# A nanobody against a helical face of a Clostridium spore coat protein

A proline sits at one end of this binding site, its ring offering a compact, nonpolar surface among helical residues. The target is a spore coat protein from an unclassified Clostridium, possibly just one domain of it, and the binder is a nanobody. Every structure and binding outcome here comes from computation, and none from measurement.

Target sequence: MSNEIAPQEAFGTHELISFKNVCLTKSVTMSPLISDQGLKAILEENINTEKRQITELKGLIEKAAACAASK

Starting nanobody: EVQLVESGGGVVQPGGSLRLSCAASGSISNVLATAWYRQAPGKQRELVALITDDGYIVSADSVKGRFTISRVNAKDTVYLQMNSLRPEDTALYYCYMITFSRGRIRHYWGQGTLVTVSS

Folding the sequences together gives this model.
């Protein structure tokens, strides 16, 4: 697996992280206001998934940045 | 059992300012976001402002430009600076924190601090 990320791929990954953070933030603001238990569970599952994916995407960017700097 | 404790509420004239504080009674780790919600008499609880662990901030349109959420380095204390207060800002203000660790979400609420804006 290549450690290099093309400039276009790095830009797209940053944009995806930003988009997921907006979605995460909206879910977090709504979660404590929902009384329906089914909808609340869906929102909490979404928070879980979004936070994990943001963390993974940030890790990929950090790995690529460290590799580039050592060149 | 960790509790959130709000302070800084009170009675103020229109146009005045208040600063609300929220602190945890113990240590809370893995805070995903901290927020203030409010509930006026006869109304539903609504978001006032929220700040995430990554620094993303959301505020209700009705308070933009007037209220500012902030937190200190320890992430155990969050503030809400309320300027240019209006009678419609009268409400019970609740501190809220949400944590995320190892796939588990936990929610923490304070008991609320009353803000009354009247002449």
């Amino acid at each position: 697996m290549s450690n290099e990320i093309a400039p276009q791929e790095a830009f797209g990954t940053h944009e995806l992280i930003s988009f997921k953070n907006v979605c995460l933030t909206k879910s977090v603001t709504m979660s404590p206001l929902i009384s329906d238990q089914g909808l609340k569970a869906i929102l909490e599952e979404n928070i879980n998934t979004e936070k994990r994916q943001i963390t993974e995407l940030k890790g990929l960017i950090e790995k690529a940045a460290a590799c580039a700097a050592s060149k | 059992e960790v509790q959130l404790v709000e302070s800084g509420g009170g009675v103020v004239q229109p146009g005045g300012s208040l600063r609300l504080s929220c602190a945890a009674s113990g240590s809370i780790s893995n805070v995903l976001a901290t927020a203030w919600y409010r509930q006026a008499p006869g109304k539903q609880r609504e978001l006032v402002a929220l700040i995430t662990d990554d620094g993303y901030i959301v505020s209700a349109d009705s308070v933009k430009g007037r209220f500012t959420i902030s937190r200190v380095n320890a992430k155990d204390t969050v503030y809400l600076q309320m300027n240019s207060l209006r009678p419609e800002d009268t409400a019970l203000y609740y501190c809220y924190m949400i944590t995320f660790s190892r796939g588990r979400i936990r929610h923490y609420w304070g008991q609320g601090t009353l803000v009354t804006v009247s002449s």

Numbering runs sequentially along each chain, without an antibody scheme. At the outset, the nanobody's framework residues Tyr37, Arg45, Leu47 and Trp109 cover the target's Thr29, Pro32 and Leu33. Its CDR loops extend toward the target's Asn21 and the stretch from Glu44 to Lys58. Each round edits the current lead, initially the starting design, and is compared with it.

## The CDR2 edge

Round 1 puts tyrosine in place of Leu50, and the result is a poorer predicted binder. The leucine rests against the target's Thr29, whereas the variant has no reliable pose. The larger ring may be hard to accommodate among its present neighbors.

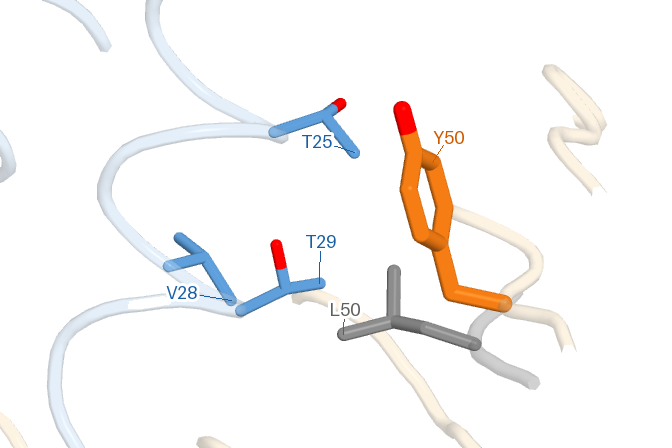
Tyrosine in place of Leu50 near the target's Thr25, Val28 and Thr29, with the old side chain gray, the new one orange and target residues blue. In every panel, a dashed line is a polar contact in that particular model; the description keeps to bonds found in a majority of the models.

In round 2, phenylalanine in place of Tyr56 leaves predicted binding about the same. The tyrosine lies against the target's Asn21, which the phenylalanine only grazes. The hydroxyl seems to contribute little, and the lead stays.

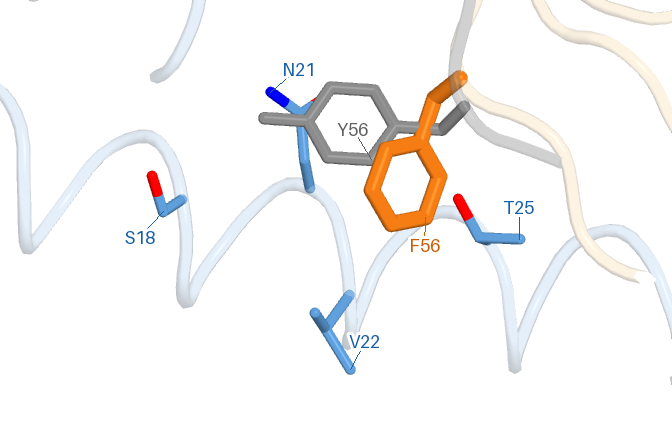
Phenylalanine in place of Tyr56, with the target's Ser18, Asn21, Val22 and Thr25.

Serine in place of Tyr56, in round 3, is computed to be unfavorable. The pose that brought the ring against the target's Asn21 becomes uncertain, leaving no contacts to show why.

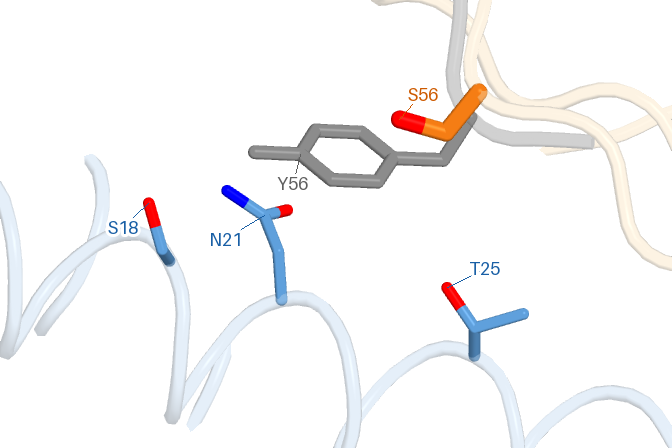
Serine in place of Tyr56, overlaid on the earlier pose near the target's Ser18, Asn21 and Thr25.

With tyrosine in place of Asp53, the round 4 design is expected to be a weaker binder. The aspartate forms a salt bridge with the target's Lys51, and the variant cannot be placed with confidence. Lost charge or added bulk could be responsible, and the starting design remains the lead.

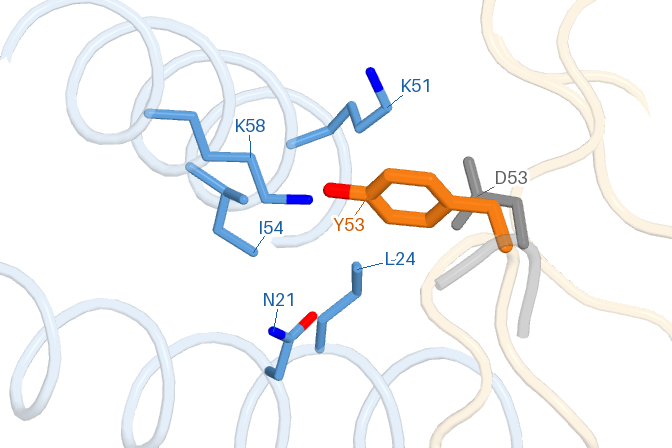
Tyrosine in place of Asp53, with the target's Asn21, Leu24, Lys51 and Lys58.

## The surface around the target's Leu24 and Ile47

Round 5 introduces phenylalanine in place of Leu32 and gives a better predicted binder. The leucine in CDR1 touches the target's Leu24 and Lys51; the ring keeps both and also reaches Val28 and Ile47. A broad, flat side chain probably covers this largely nonpolar patch more fully. Nearby, the nanobody's Phe100 gains the target's Arg52, and its Ile105 trades Glu44 for Asn48. This becomes the current lead.

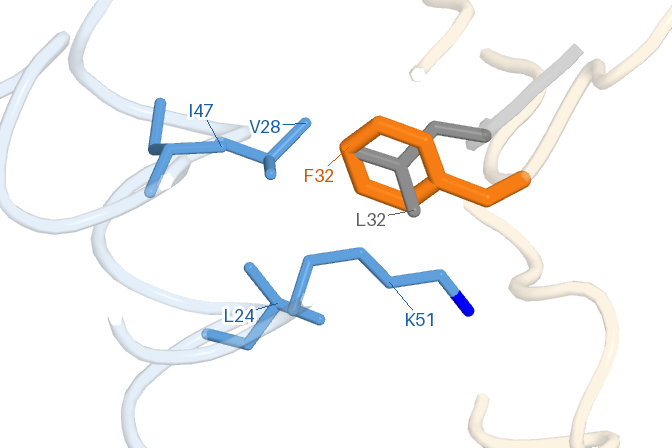
Phenylalanine in place of Leu32, with the target's Leu24, Val28, Ile47 and Lys51.

Alanine in place of Ile105 is computed to be favorable in round 6, and is carried forward. The isoleucine leans on the target's Ile47 and Asn48, while the alanine hydrogen-bonds to Asn48 through its backbone. The nanobody's Phe100 now meets the target's Ile47, and its His107 settles against Glu44, suggesting that a smaller side chain lets CDR3 seat better. The gain comes despite losing the nanobody's Phe32 and Asp53 contacts with the target's Lys51, and its Leu50 contact with Val28.

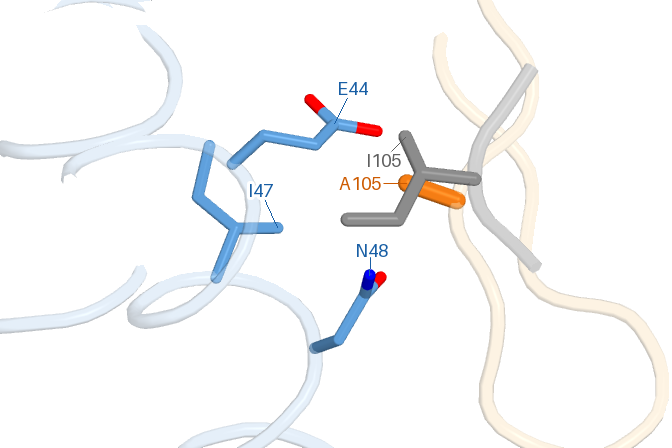
Alanine in place of Ile105, with the target's Glu44, Ile47 and Asn48.

## CDR2 and the target's Thr29

For round 7, aspartate in place of Gly55 makes no appreciable difference to predicted binding. Neither residue keeps steady contact with the target, so the added charge has no evident partner. Glycine stays.

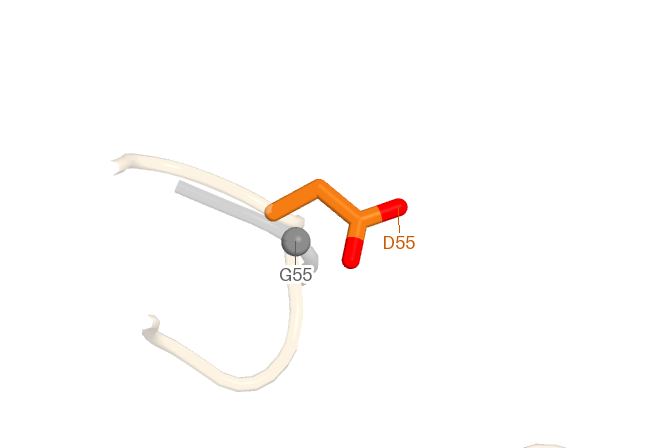
Aspartate in place of Gly55, with no target residue close enough to draw.

Methionine in place of Leu50, in round 8, is computed to be neutral. The flexible chain keeps leucine's contact with the target's Thr29 and extends to Val28, but the extra reach brings no clear benefit and is not kept.

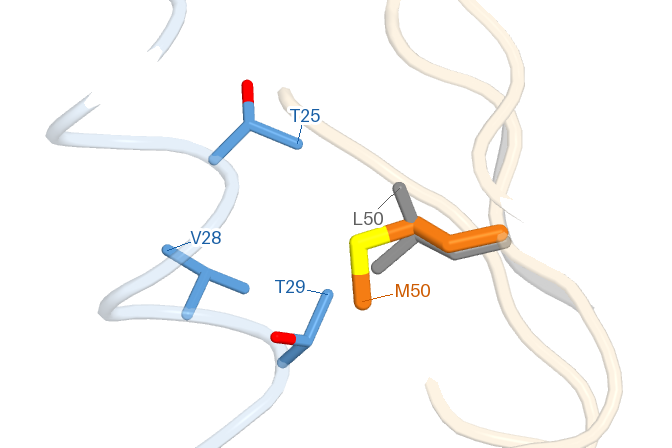
Methionine in place of Leu50, with the target's Thr25, Val28 and Thr29.

## CDR3 and its neighbors

Round 9 combines leucine in place of Phe32, threonine in place of Tyr96 and serine in place of Gly103, yielding a far poorer predicted binder. In the lead, Phe32 covers the target's Leu24 and Val28, Tyr96 meets Pro32, and Gly103 skims Asn48. No dependable pose remains. Round 5 suggests that restoring leucine costs something, but the other edits' shares are unknown.

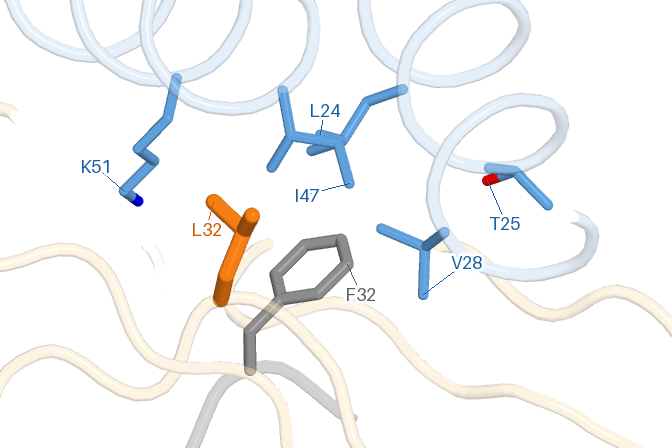
Leucine in place of Phe32, with the target's Leu24, Val28, Ile47 and Lys51.

Glutamate in place of Tyr96, glutamine in place of Arg104 and threonine in place of His107 are together computed to be strongly unfavorable in round 10. They remove the ring beside the target's Pro32, an arginine that brushes Asn48, and the histidine that hydrogen-bonds to Glu44. The pose is unresolved. A more negative loop may sit badly near the target's Glu44, though no edit is isolated.

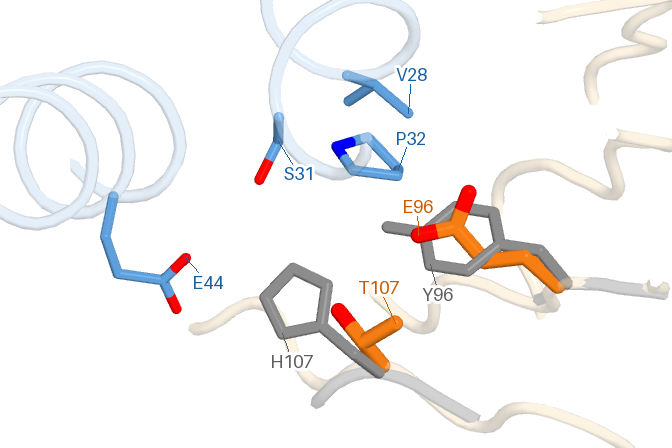
Threonine in place of His107 and glutamate in place of Tyr96, overlaid on the earlier pose near the target's Val28, Pro32 and Glu44.

Round 11 brings leucine in place of Phe32, threonine in place of Tyr56 and arginine in place of Tyr96, and this design is expected to be a much weaker binder. The replaced rings had covered the target's Leu24 and Val28, Thr25, and Pro32, respectively. Their combined loss may strip too much nonpolar surface, but the placement is too uncertain to tell.

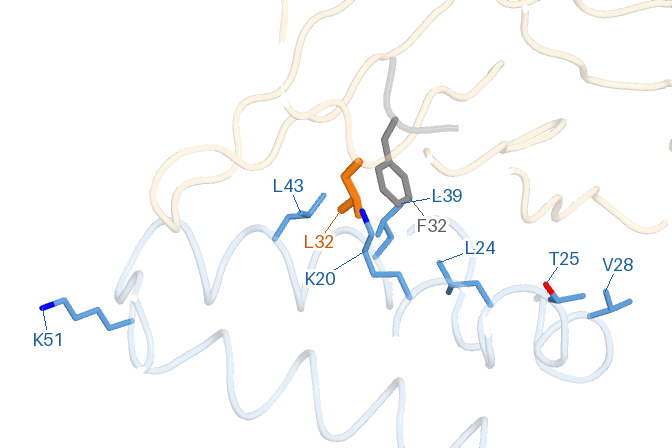
Leucine in place of Phe32, with the target's Leu24, Thr25, Val28 and Lys51.

In round 12, asparagine in place of Arg104, phenylalanine in place of Ala105 and arginine in place of His107 make a much poorer predicted binder. This segment had hydrogen-bonded to the target's Asn48 and Glu44, and the complex now has no trustworthy arrangement. Crowding at position 105 would fit round 6, although the other edits could matter as much.

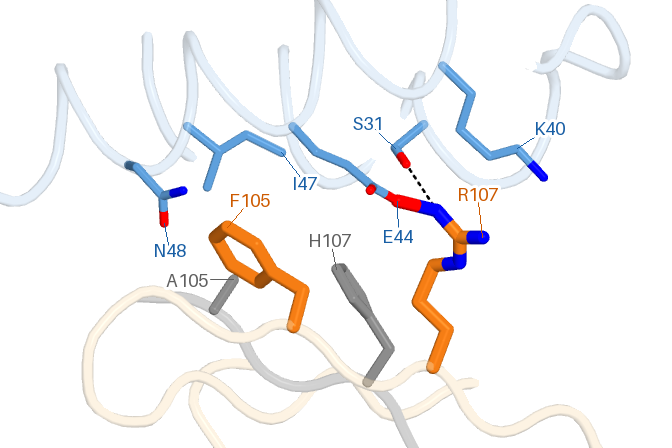
Arginine in place of His107 and phenylalanine in place of Ala105, with the target's Glu44, Ile47 and Asn48.

Round 13, with proline in place of Leu50, valine in place of Gly103 and asparagine in place of Arg104, is computed to be highly unfavorable. The proline still touches the target's Thr29, the valine reaches Arg52, and the asparagine grazes Asn48 as arginine did. The nanobody's Tyr56 gains the target's Val22, while its His107 loses packing against Glu44. These modest shifts hardly explain the drop; proline may strain its strand. None of the edits from rounds 9 to 13 is retained.

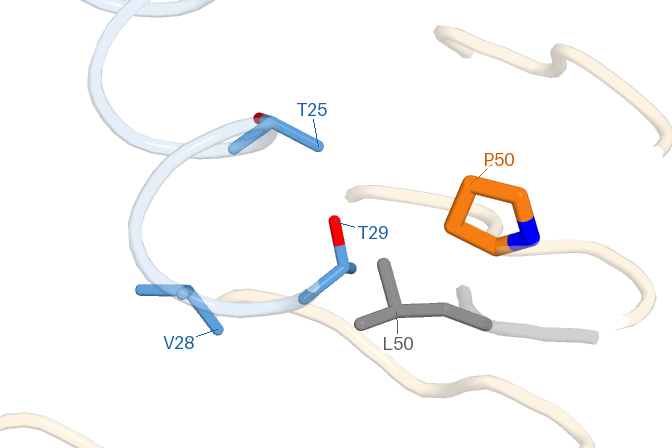
Proline in place of Leu50, with the target's Thr25, Val28 and Thr29.

## The loops along the site's rim

Glycine in place of Tyr56 leaves predicted binding essentially unchanged in round 14, and the lead stays. The ring's contact with the target's Thr25 disappears, so it looks dispensable in this background. The contacts do not explain why serine fared worse in the starting design.

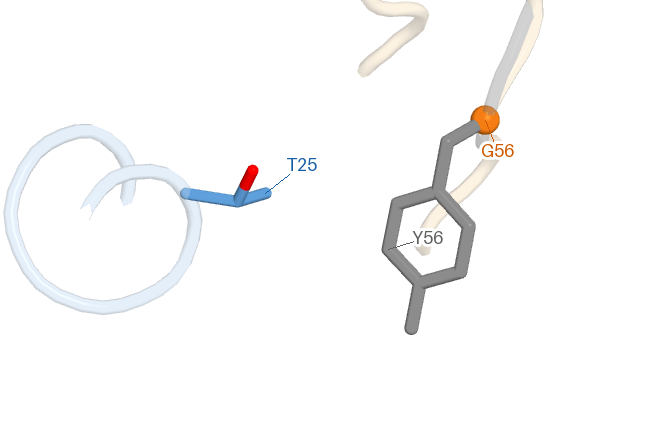
Glycine in place of Tyr56, with the target's Thr25.

Round 15 places isoleucine in place of Phe32, giving a poorer predicted binder. The isoleucine touches the target's Lys51 but gives up Leu24 and Val28. The nanobody's Asp53 regains its salt bridge, its Ile98 picks up the target's Ile47, and its Phe100 moves from Ile47 to Asn48. These apparently cannot replace the ring's coverage, so phenylalanine stays.

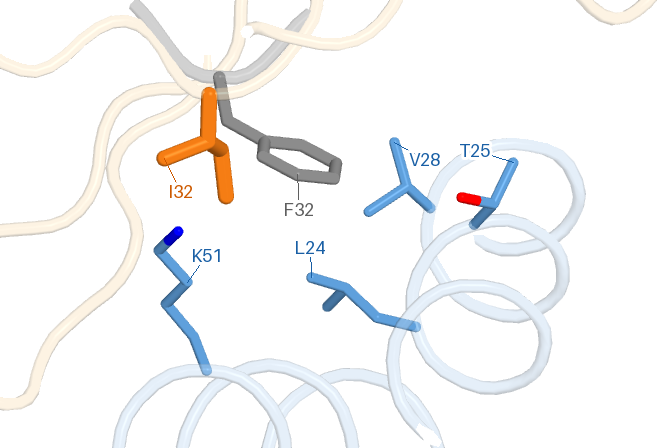
Isoleucine in place of Phe32, with the target's Leu24, Thr25, Val28 and Lys51.

With glutamate in place of Ser29, round 16 is expected to bind about as well as the lead. This CDR1 position has no lasting target contact with either side chain, and the edit is set aside.

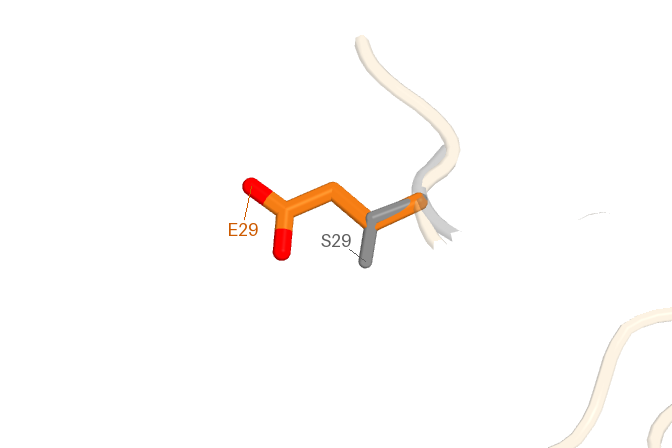
Glutamate in place of Ser29, with no target residue near enough to show.

Tyrosine in place of Gly103 is computed to be neutral in round 17. Where glycine only skims the target's Asn48, the ring lies along Lys51, Arg52 and Thr55. Covering these polar, probably mobile side chains seems to earn little, and glycine remains.

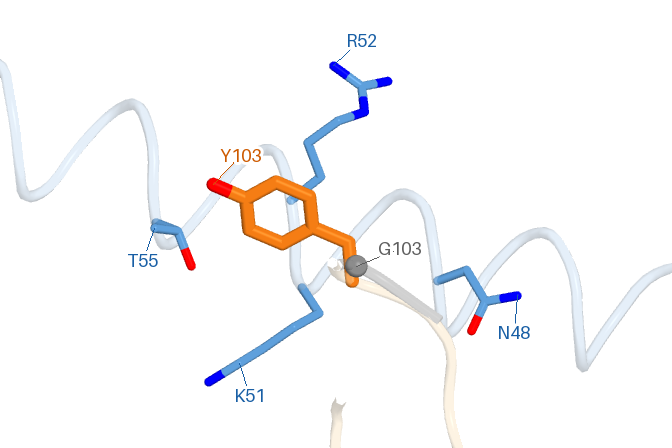
Tyrosine in place of Gly103, with the target's Asn48, Lys51, Arg52 and Thr55.

## CDR2 beside the target's Asn21 and Thr25

Round 18 joins tyrosine in place of Leu50, glutamine in place of Thr52 and arginine in place of Ser101, and the design is expected to be a stronger binder. The tyrosine keeps the target's Thr29 and adds Thr25. Where threonine scarcely reached Thr25, glutamine's longer amide side chain hydrogen-bonds to both Asn21 and Thr25. Position 101 makes no steady contact before or after. The nanobody's Phe32 shifts from the target's Val28 to Lys51, and its Tyr96 from Pro32 to Val28.

All three edits are carried forward, and none can be credited alone. The same tyrosine was unfavorable in round 1, so its effect may depend on the glutamine or on the intervening edits.

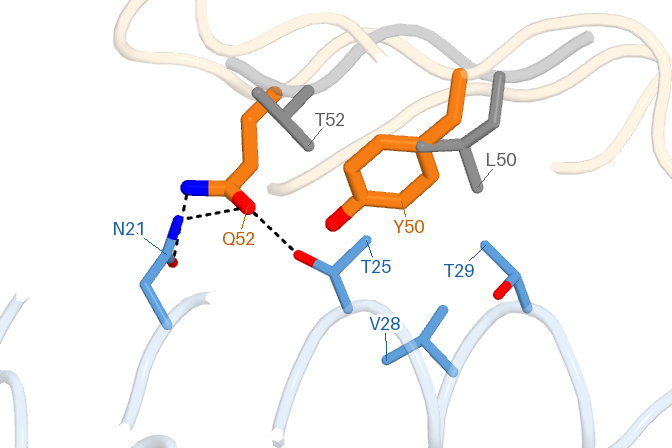
Tyrosine in place of Leu50 and glutamine in place of Thr52, with the target's Asn21, Thr25, Val28 and Thr29.

## What this target wants

The round 18 design is the best overall, a far better predicted binder than the start, with a confidently modelled interface. It carries Phe32, Tyr50, Gln52, Arg101 and Ala105.

Final nanobody: EVQLVESGGGVVQPGGSLRLSCAASGSISNVFATAWYRQAPGKQRELVAYIQDDGYIVSADSVKGRFTISRVNAKDTVYLQMNSLRPEDTALYYCYMITFRRGRARHYWGQGTLVTVSS

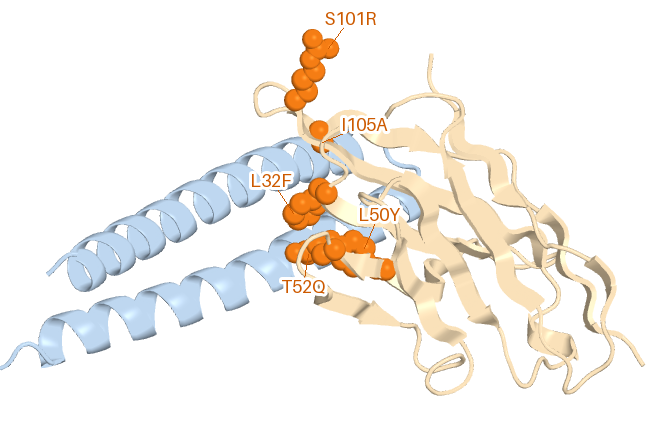
The final complex, with the target pale blue, the nanobody pale orange and side chains that differ from the start as orange spheres.

The predictions favor nonpolar coverage in the middle of the site: Phe32 over the target's Leu24, Tyr96 and Ile98 over Val28, and Phe100 over Ile47. The framework, never edited, continues that coverage across the target's Thr29, Pro32 and Leu33, with the nanobody's Tyr37 bonding to the Thr29 backbone.

Around this center, the models favor well-placed polar groups. The nanobody's Gln52, introduced alongside Tyr50, bonds to the target's Asn21 and Thr25. In CDR3, a small residue at 105 bonds through its backbone to the target's Asn48, while His107 engages Glu44 and Arg104 pairs with Glu45.

The predictions argue against aliphatic replacements for Phe32, isoleucine at 105 and, at least in the starting design, tyrosine at 53 or serine at 56. They also disfavor the combinations that replace Tyr96 or Arg104, though neither position is tested alone. Extra charge at 29 or 55 and extra bulk at 103 bring no computed gain.